# Side-chain chemistry of a minibinder against 5-hydroxyisourate hydrolase

A surface that mixes hydrocarbon side chains with histidines, charged groups and exposed backbone poses a chemical problem: a binder must cover the nonpolar atoms without stranding the polar ones away from water. Bacterial 5-hydroxyisourate hydrolase presents such a site on its strands and adjoining loops. The binder considered here is a helical protein of 82 residues.

Target sequence: MNKLSCHVLDTSNGHPAANIVVKLFRLGSFECLAEETTNADGRAVFEGITLDKHNFTLRFLVQPYCEEQFGSSFFPMIDVHFTVADERNYHIPLLLSPYSYSSYRGS

Starting design: GAKEYAERLMELLRRFRRYERQVGGLTASQARELDEQIRLIVDFWYVAFDGGDDEEFERLKRKYREFERKFERVEEEFRRAQ

Co-folded model of the target and the binder:
């Protein structure tokens, strides 16, 4: 059973972004497989789920955070698609600012 | 540990953003240093929370020391631009 984690850093203010709801889907499915919320460290961990060899989506529901911190939300949500190809653990960071984001696979 | 390095880098990032707001922008060189800093934060988070090993941690600490020296220069650049 793979472990999936994510982290959100607000790069505009240099703080972890807490209280962001993150949902997990198989890519192309409407079925929410799991839902977690980022903690005070900006981290959410999805435990007790099976990540088979498939394409997945992490959906970061950033709007309440962005409205509070930036005064508005350019992104209604941010989807990060990724491929699970093996039994390893996966870590997906989100680097968030008012009009930009990036992600990559953490080493 | 690695979490404390990430926290220190986040503190430096906050300082970087304050300078950027005061000056009204970044040079291309400063933007590259910001990108490096952000990636280091994520790398230290990985070691802290997701099981990076001692060799990776030592490599990241060397990168941190290199960044810290560059950051002193970046701070001087911001002071001169004010």
């Amino acid at each position: 059973m793979n472990k999936l984690s994510c982290h959100v850093l607000d790069t505009s203010n240099g703080h972890p972004a807490a209280n962001i709801v993150v949902k997990l889907f198989r890519l192309g499915s409407f079925e929410c497989l799991a839902e977690e919320t980022t903690n005070a460290d900006g981290r959410a961990v999805f435990e007790g789920i099976t990540l088979d060899k498939h394409n997945f989506t992490l959906r970061f529901l950033v709007q309440p955070y962005c409205e509070e911190q930036f005064g508005s939300s350019f992104f209604p949500m941010i989807d990060v698609h990724f491929t699970v190809a093996d039994e390893r653990n996966y870590h997906i960071p989100l680097l968030l600012s008012p009009y930009s984001y990036s992600s990559y696979r953490g080493s | 540990g690695a979490k404390e390095y990430a926290e220190r880098l986040m503190e430096l990032l906050r300082r970087f953003r304050r300078y950027e707001r005061q000056v009204g922008g970044l040079t291309a060189s400063q933007a590259r240093e910001l990108d490096e800093q952000i990636r280091l934060i994520v790398d230290f988070w990985y070691v802290a929370f997701d099981g990076g090993d001692d060799e990776e941690f030592e490599r990241l600490k060397r990168k941190y020391r290199e960044f810290e020296r560059k950051f002193e220069r970046v701070e001087e650049e911001f002071r001169r631009a004010q």

All structures and binding effects described here are computed, and confirming them would take experiments. Each variant is made from, and compared with, the working design, meaning the best design up to that point. Mutations always refer to the binder.

## Helices 1 and 2 across the site

M10→T + V42→A makes predicted binding much weaker. In the starting design, binder M10 rests against target L9 and P16, while binder V42 meets target P93 and Y104. The variant cannot be placed reliably on the target. Both mutations remove nonpolar surface, a plausible cost that cannot be divided between them.

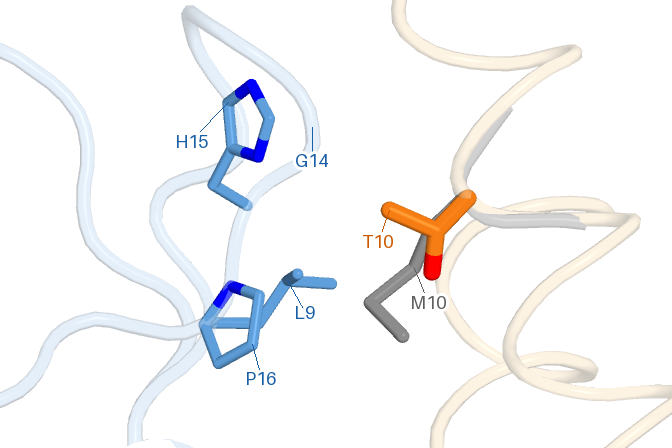
M10→T on the earlier design's pose, with the old side chain gray, the new one orange and target L9, G14, H15 and P16 blue. Dashes in these pictures mark polar contacts in a single prediction; only those that persist from model to model count as bonds in the text.

K3→N + V42→Y lowers predicted affinity. Binder K3 forms a salt bridge with target D41, whereas the neutral N3 has no lasting partner. Y42 still touches target P93 and Y104, as valine does. Either the lost charge pair or the bulk of the aromatic ring could be responsible.

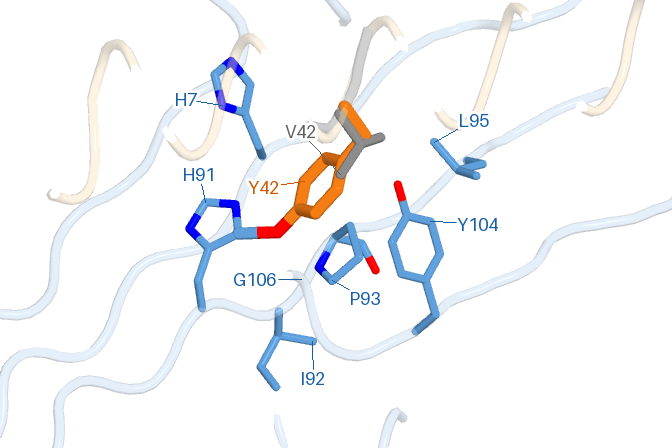
V42→Y among target H7, H91, P93, L95 and Y104.

With M10→F + I38→Y, predicted affinity is far lower. Binder I38 ordinarily lies against target T11 and L95, and M10 against target L9 and P16. No dependable arrangement emerges with the two rings, which may be too large and rigid for spaces occupied by aliphatic chains.

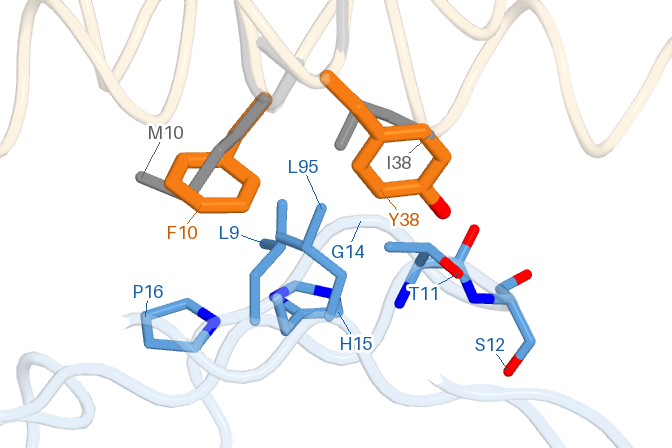
M10→F + I38→Y on the earlier pose, near target L9, T11, P16 and L95.

R14→E + F49→D gives much weaker predicted binding and an uncertain complex. Binder R14 hydrogen-bonds to the backbone of target G14 and leans on G14 and H15. Binder F49 covers target H7, D41 and R43, with a backbone hydrogen bond to the last. Glutamate cannot replace arginine as a donor, and aspartate lacks the ring's broad face, so both mutations may contribute.

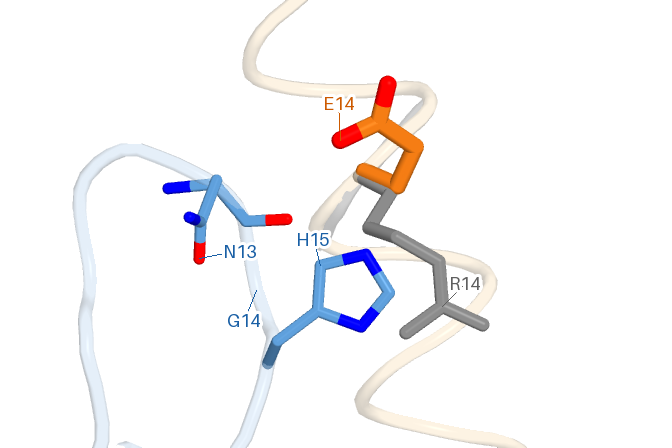
R14→E on the earlier pose, beside target N13, G14 and H15.

## The target strand from H7 to L9

For W45→M + E72→R, predicted binding is far weaker, with no reliable docking geometry. The indole of binder W45 spans target H7, V8 and L9 in the working design, while E72, on helix 3, has no steady contact with the target. Loss of the indole is the likelier cause, although the pair does not isolate it.

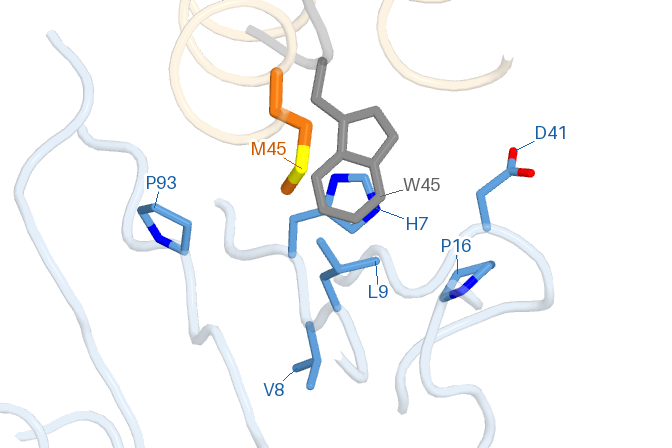
W45→M with target H7, V8, L9 and P16.

R17→Y + W45→L sharply lowers predicted affinity. Binder R17 normally hydrogen-bonds to the backbone of target T11 and touches target S12. Tyrosine may be unable to reproduce that bond, and leucine offers the strand less surface than tryptophan. The variant's own contacts remain unresolved.

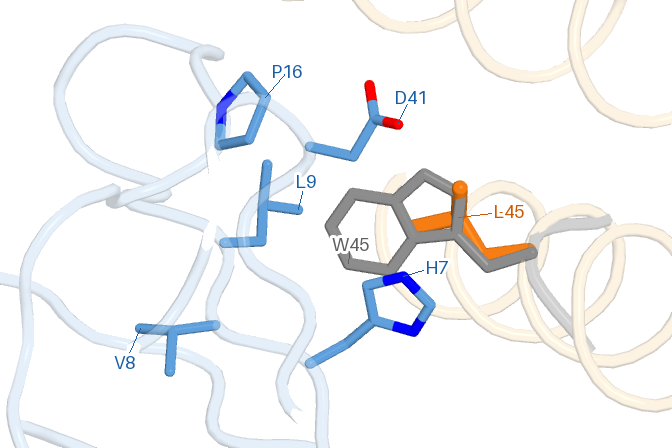
W45→L on the earlier pose, facing target H7, V8 and L9.

W45→V alone makes predicted binding much weaker. Replacing this one residue is enough to leave the complex without a well-defined structure. Valine is hydrophobic but short, which suggests that covering target H7, V8 and L9 depends on the reach and flat shape of the indole.

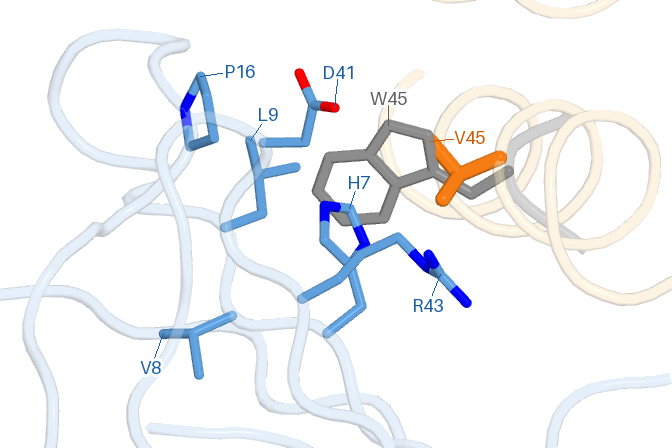
W45→V near target H7, V8, L9 and P16.

M10→H + W45→R yields far lower predicted affinity. The original residues both touch target L9, and their replacements give no trustworthy placement. Histidine and arginine have planar groups, but burying their polar atoms against a leucine probably costs more in lost hydration than packing returns.

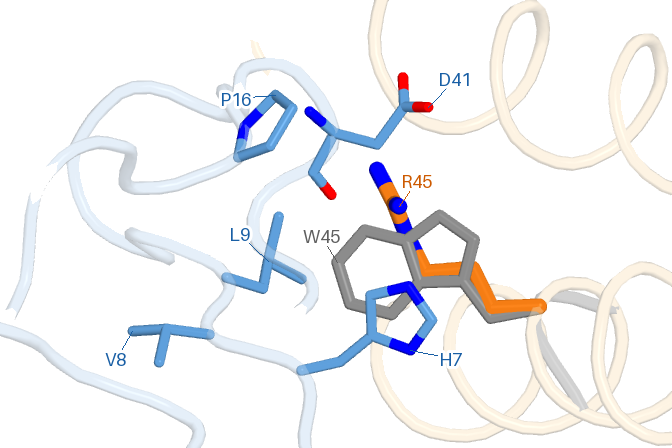
W45→R on the earlier pose, with target H7, V8, L9 and P16.

## The nonpolar patch and its polar border

Predicted binding is much weaker for L13→H + V42→W. Binder L13 sits against target G14, and V42 against target P93 and Y104; where their replacements would sit is unclear. Tryptophan may crowd the strand surface, while histidine brings polarity to a contact made by hydrocarbon.

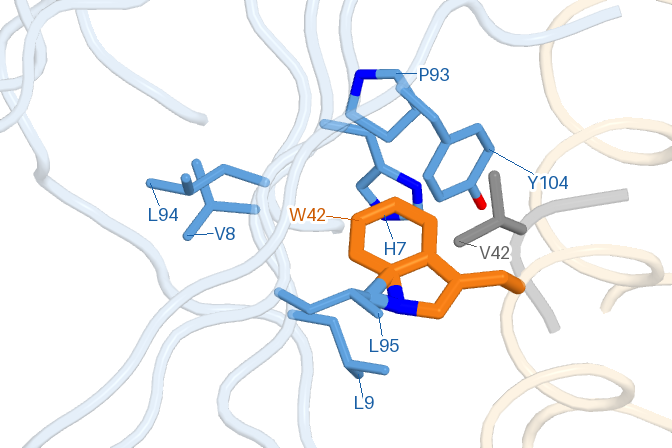
V42→W among target H7, L9, P93, L95 and Y104.

M10→V + D50→G leaves predicted affinity far lower and the binding mode undetermined. Binder D50 hydrogen-bonds to target S5 and H91 and forms a salt bridge with target R43. Glycine removes that carboxylate and tends to destabilize helices. Valine may also fall short of target L9 and P16, which methionine reaches.

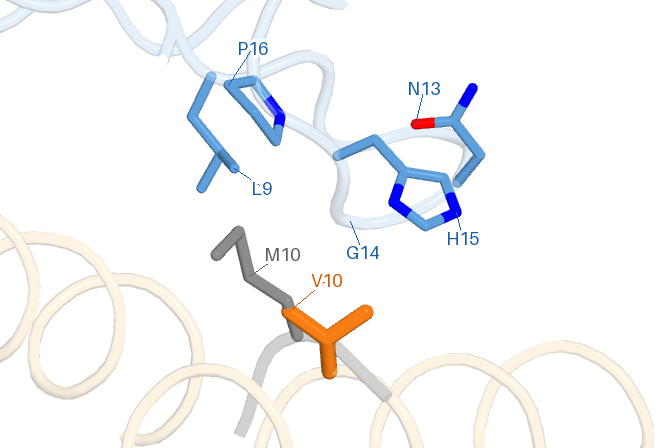
M10→V beside target L9, G14, H15 and P16.

On its own, F49→D gives much weaker predicted binding, so this mutation is costly even with binder R14 intact. No convincing complex forms in the model. Aspartate could in principle pair with target R43, but it gives up the ring that covers target H7 and may be repelled by target D41.

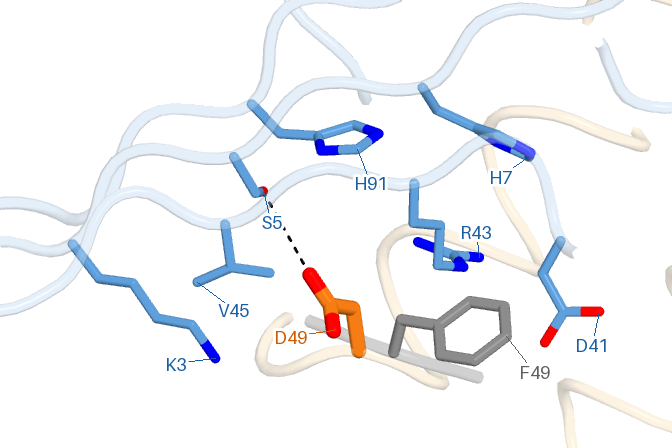
F49→D with target H7, D41, R43 and H91.

K3→L + I38→P greatly lowers predicted affinity, and the binder has no settled position. Leucine cannot keep the salt bridge to target D41. Proline lacks a backbone amide hydrogen and may distort helix 2 where it meets target T11 and L95. The starting sequence remains the working design.

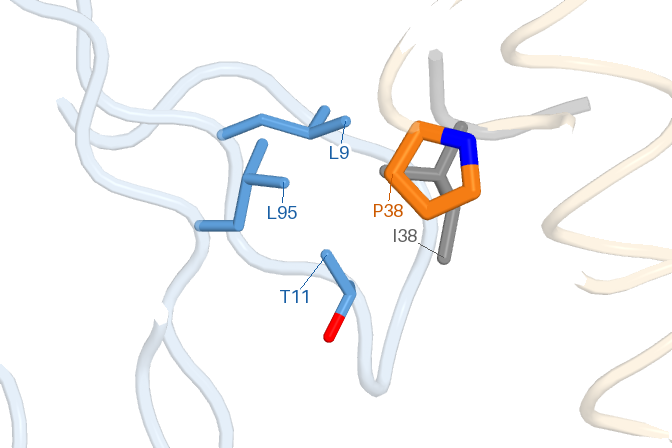
I38→P on the earlier pose, near target L9, T11 and L95.

K3→N + I38→A makes predicted binding stronger, and both mutations are carried forward. N3 gives up the salt bridge to target D41, and A38 keeps contact with target L95 but not T11. Elsewhere, binder D43 gains a hydrogen bond to target Y104, and binder W45 now reaches target P16. The small, helix-favoring alanine may let helix 2 settle differently, although neither mutation is tested alone. The salt bridge is evidently dispensable in this setting, which casts suspicion on tyrosine in the earlier K3→N + V42→Y variant.

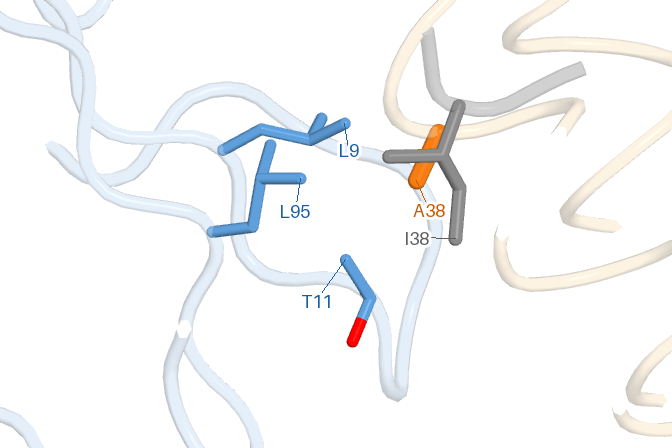
I38→A near target L9, T11 and L95.

Against this new working design, I41→R + F49→L shows far lower predicted affinity. Binder I41 contacts target L9, and F49 contacts target H7 and R43; the variant cannot be positioned with confidence. Arginine would bring a charge onto nonpolar surface, and leucine may cover less of the target than phenylalanine does.

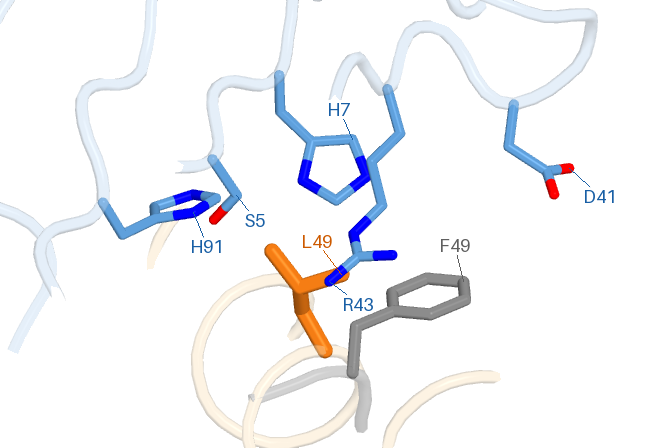
F49→L on the earlier pose, with target H7, D41 and R43.

## The target segment from N13 to P16

R14→N alone leads to much weaker predicted binding. In the working design, the arginine runs along target N13, G14 and H15 and hydrogen-bonds to the G14 backbone. Asparagine can also donate hydrogen bonds but is probably too short to do so here, though its modelled position is too uncertain to confirm this.

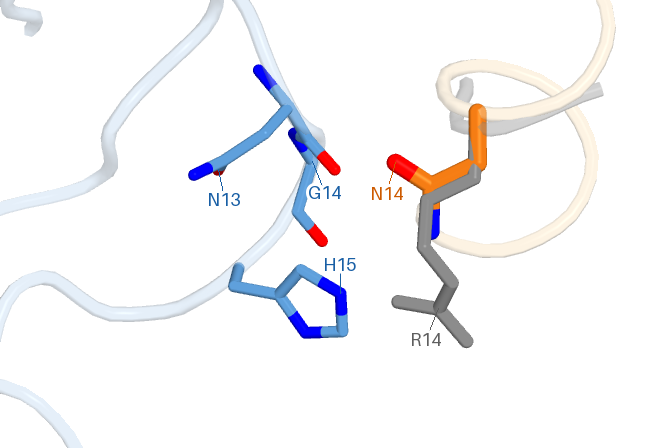
R14→N on the earlier pose, beside target N13, G14 and H15.

With R14→W + W45→L, predicted affinity is much lower and no clear interface emerges. The pair removes both the arginine that bonds to target G14 and the indole that covers target H7, V8, L9 and P16. Each position has already proved sensitive alone, and a tryptophan on helix 1 apparently does not compensate.

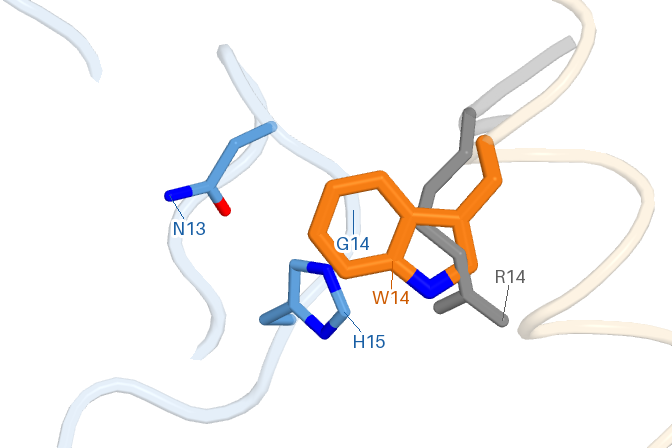
R14→W on the earlier pose, against target N13, G14 and H15.

## The target strand from H91 to L95 and its neighbors

A31→R + D50→E gives higher predicted affinity, and both mutations join the working design. Binder position 31 has no persistent target contact before or after. D50 at this stage pairs with target R43 and hydrogen-bonds to target H91. E50 keeps both interactions, adds a hydrogen bond to target S5 and rests against H91. The extra methylene plausibly places the carboxylate better, but an indirect contribution from R31 cannot be excluded.

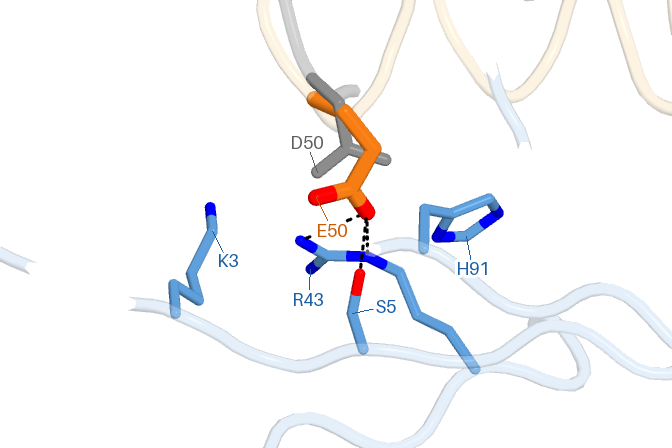
D50→E with target K3, S5, R43 and H91.

V42→M makes predicted binding stronger and is retained. Valine touches target P93, L95 and Y104, whereas methionine reaches target H7, L9, P93, L94 and L95. The gain comes despite lost hydrogen bonds from binder R39 and D43 to target Y104, and from binder E50 to target H91. A flexible, unbranched chain seems to fit across the strands in a way that the rigid tyrosine and tryptophan, or the short alanine, may not, although those appear only alongside other mutations.

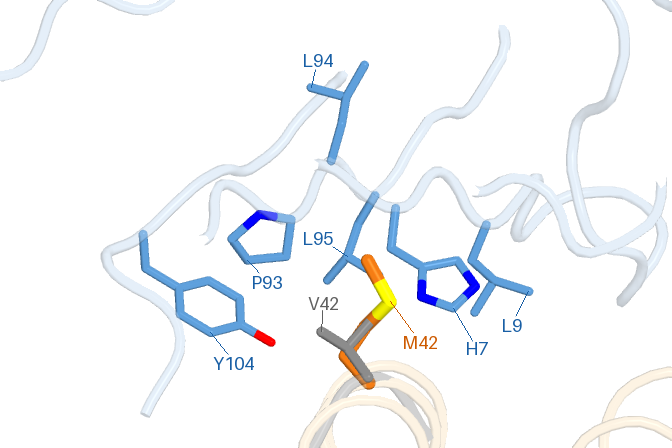
V42→M among target H7, L9, P93, L94, L95 and Y104.

## The interface as a whole

The best design overall carries K3→N + A31→R + I38→A + V42→M + D50→E. Its predicted binding is much stronger than that of the starting design, and its interface is modelled with confidence.

Final design: GANEYAERLMELLRRFRRYERQVGGLTASQRRELDEQARLIMDFWYVAFEGGDDEEFERLKRKYREFERKFERVEEEFRRAQ

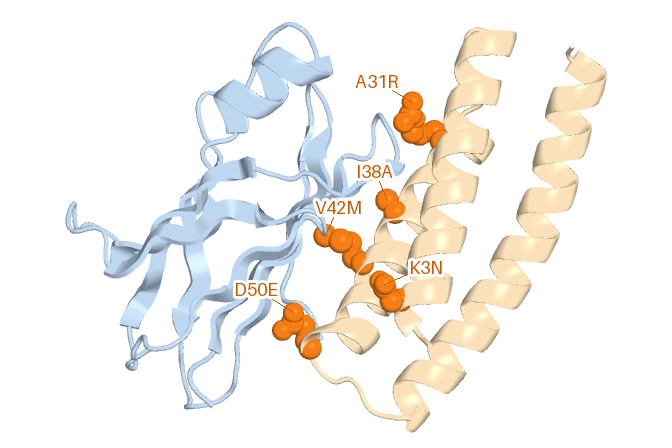
The final complex, with the target pale blue, the binder pale orange and the side chains that differ from the start as orange spheres.

The predictions favor a binder whose helix 2 lays broad nonpolar side chains across the target's strands. Single mutations support tryptophan at 45 over target H7 to L9, phenylalanine at 49 against target H7 and R43, and flexible methionine at 42 between target L9 and P93 to L95. Binder M10 and I41 complete the cover of target L9, and a small alanine suits position 38, though the evidence for these comes from paired mutations. Binder R39 and Y46 also touch the target, at Y104 and around H91 respectively, but are never varied.

At the borders, the predictions favor long polar side chains. Arginine at 14 reaches the backbone of target G14. With less direct support, arginine at 17 serves the backbone of target T11, and glutamate at 50 meets target S5 and R43. The changes to avoid are shrinking W45 or R14 and putting aspartate at 49. Paired variants further argue against rings at 10, 38 or 42, proline at 38, glycine at 50, and charged side chains over target L9.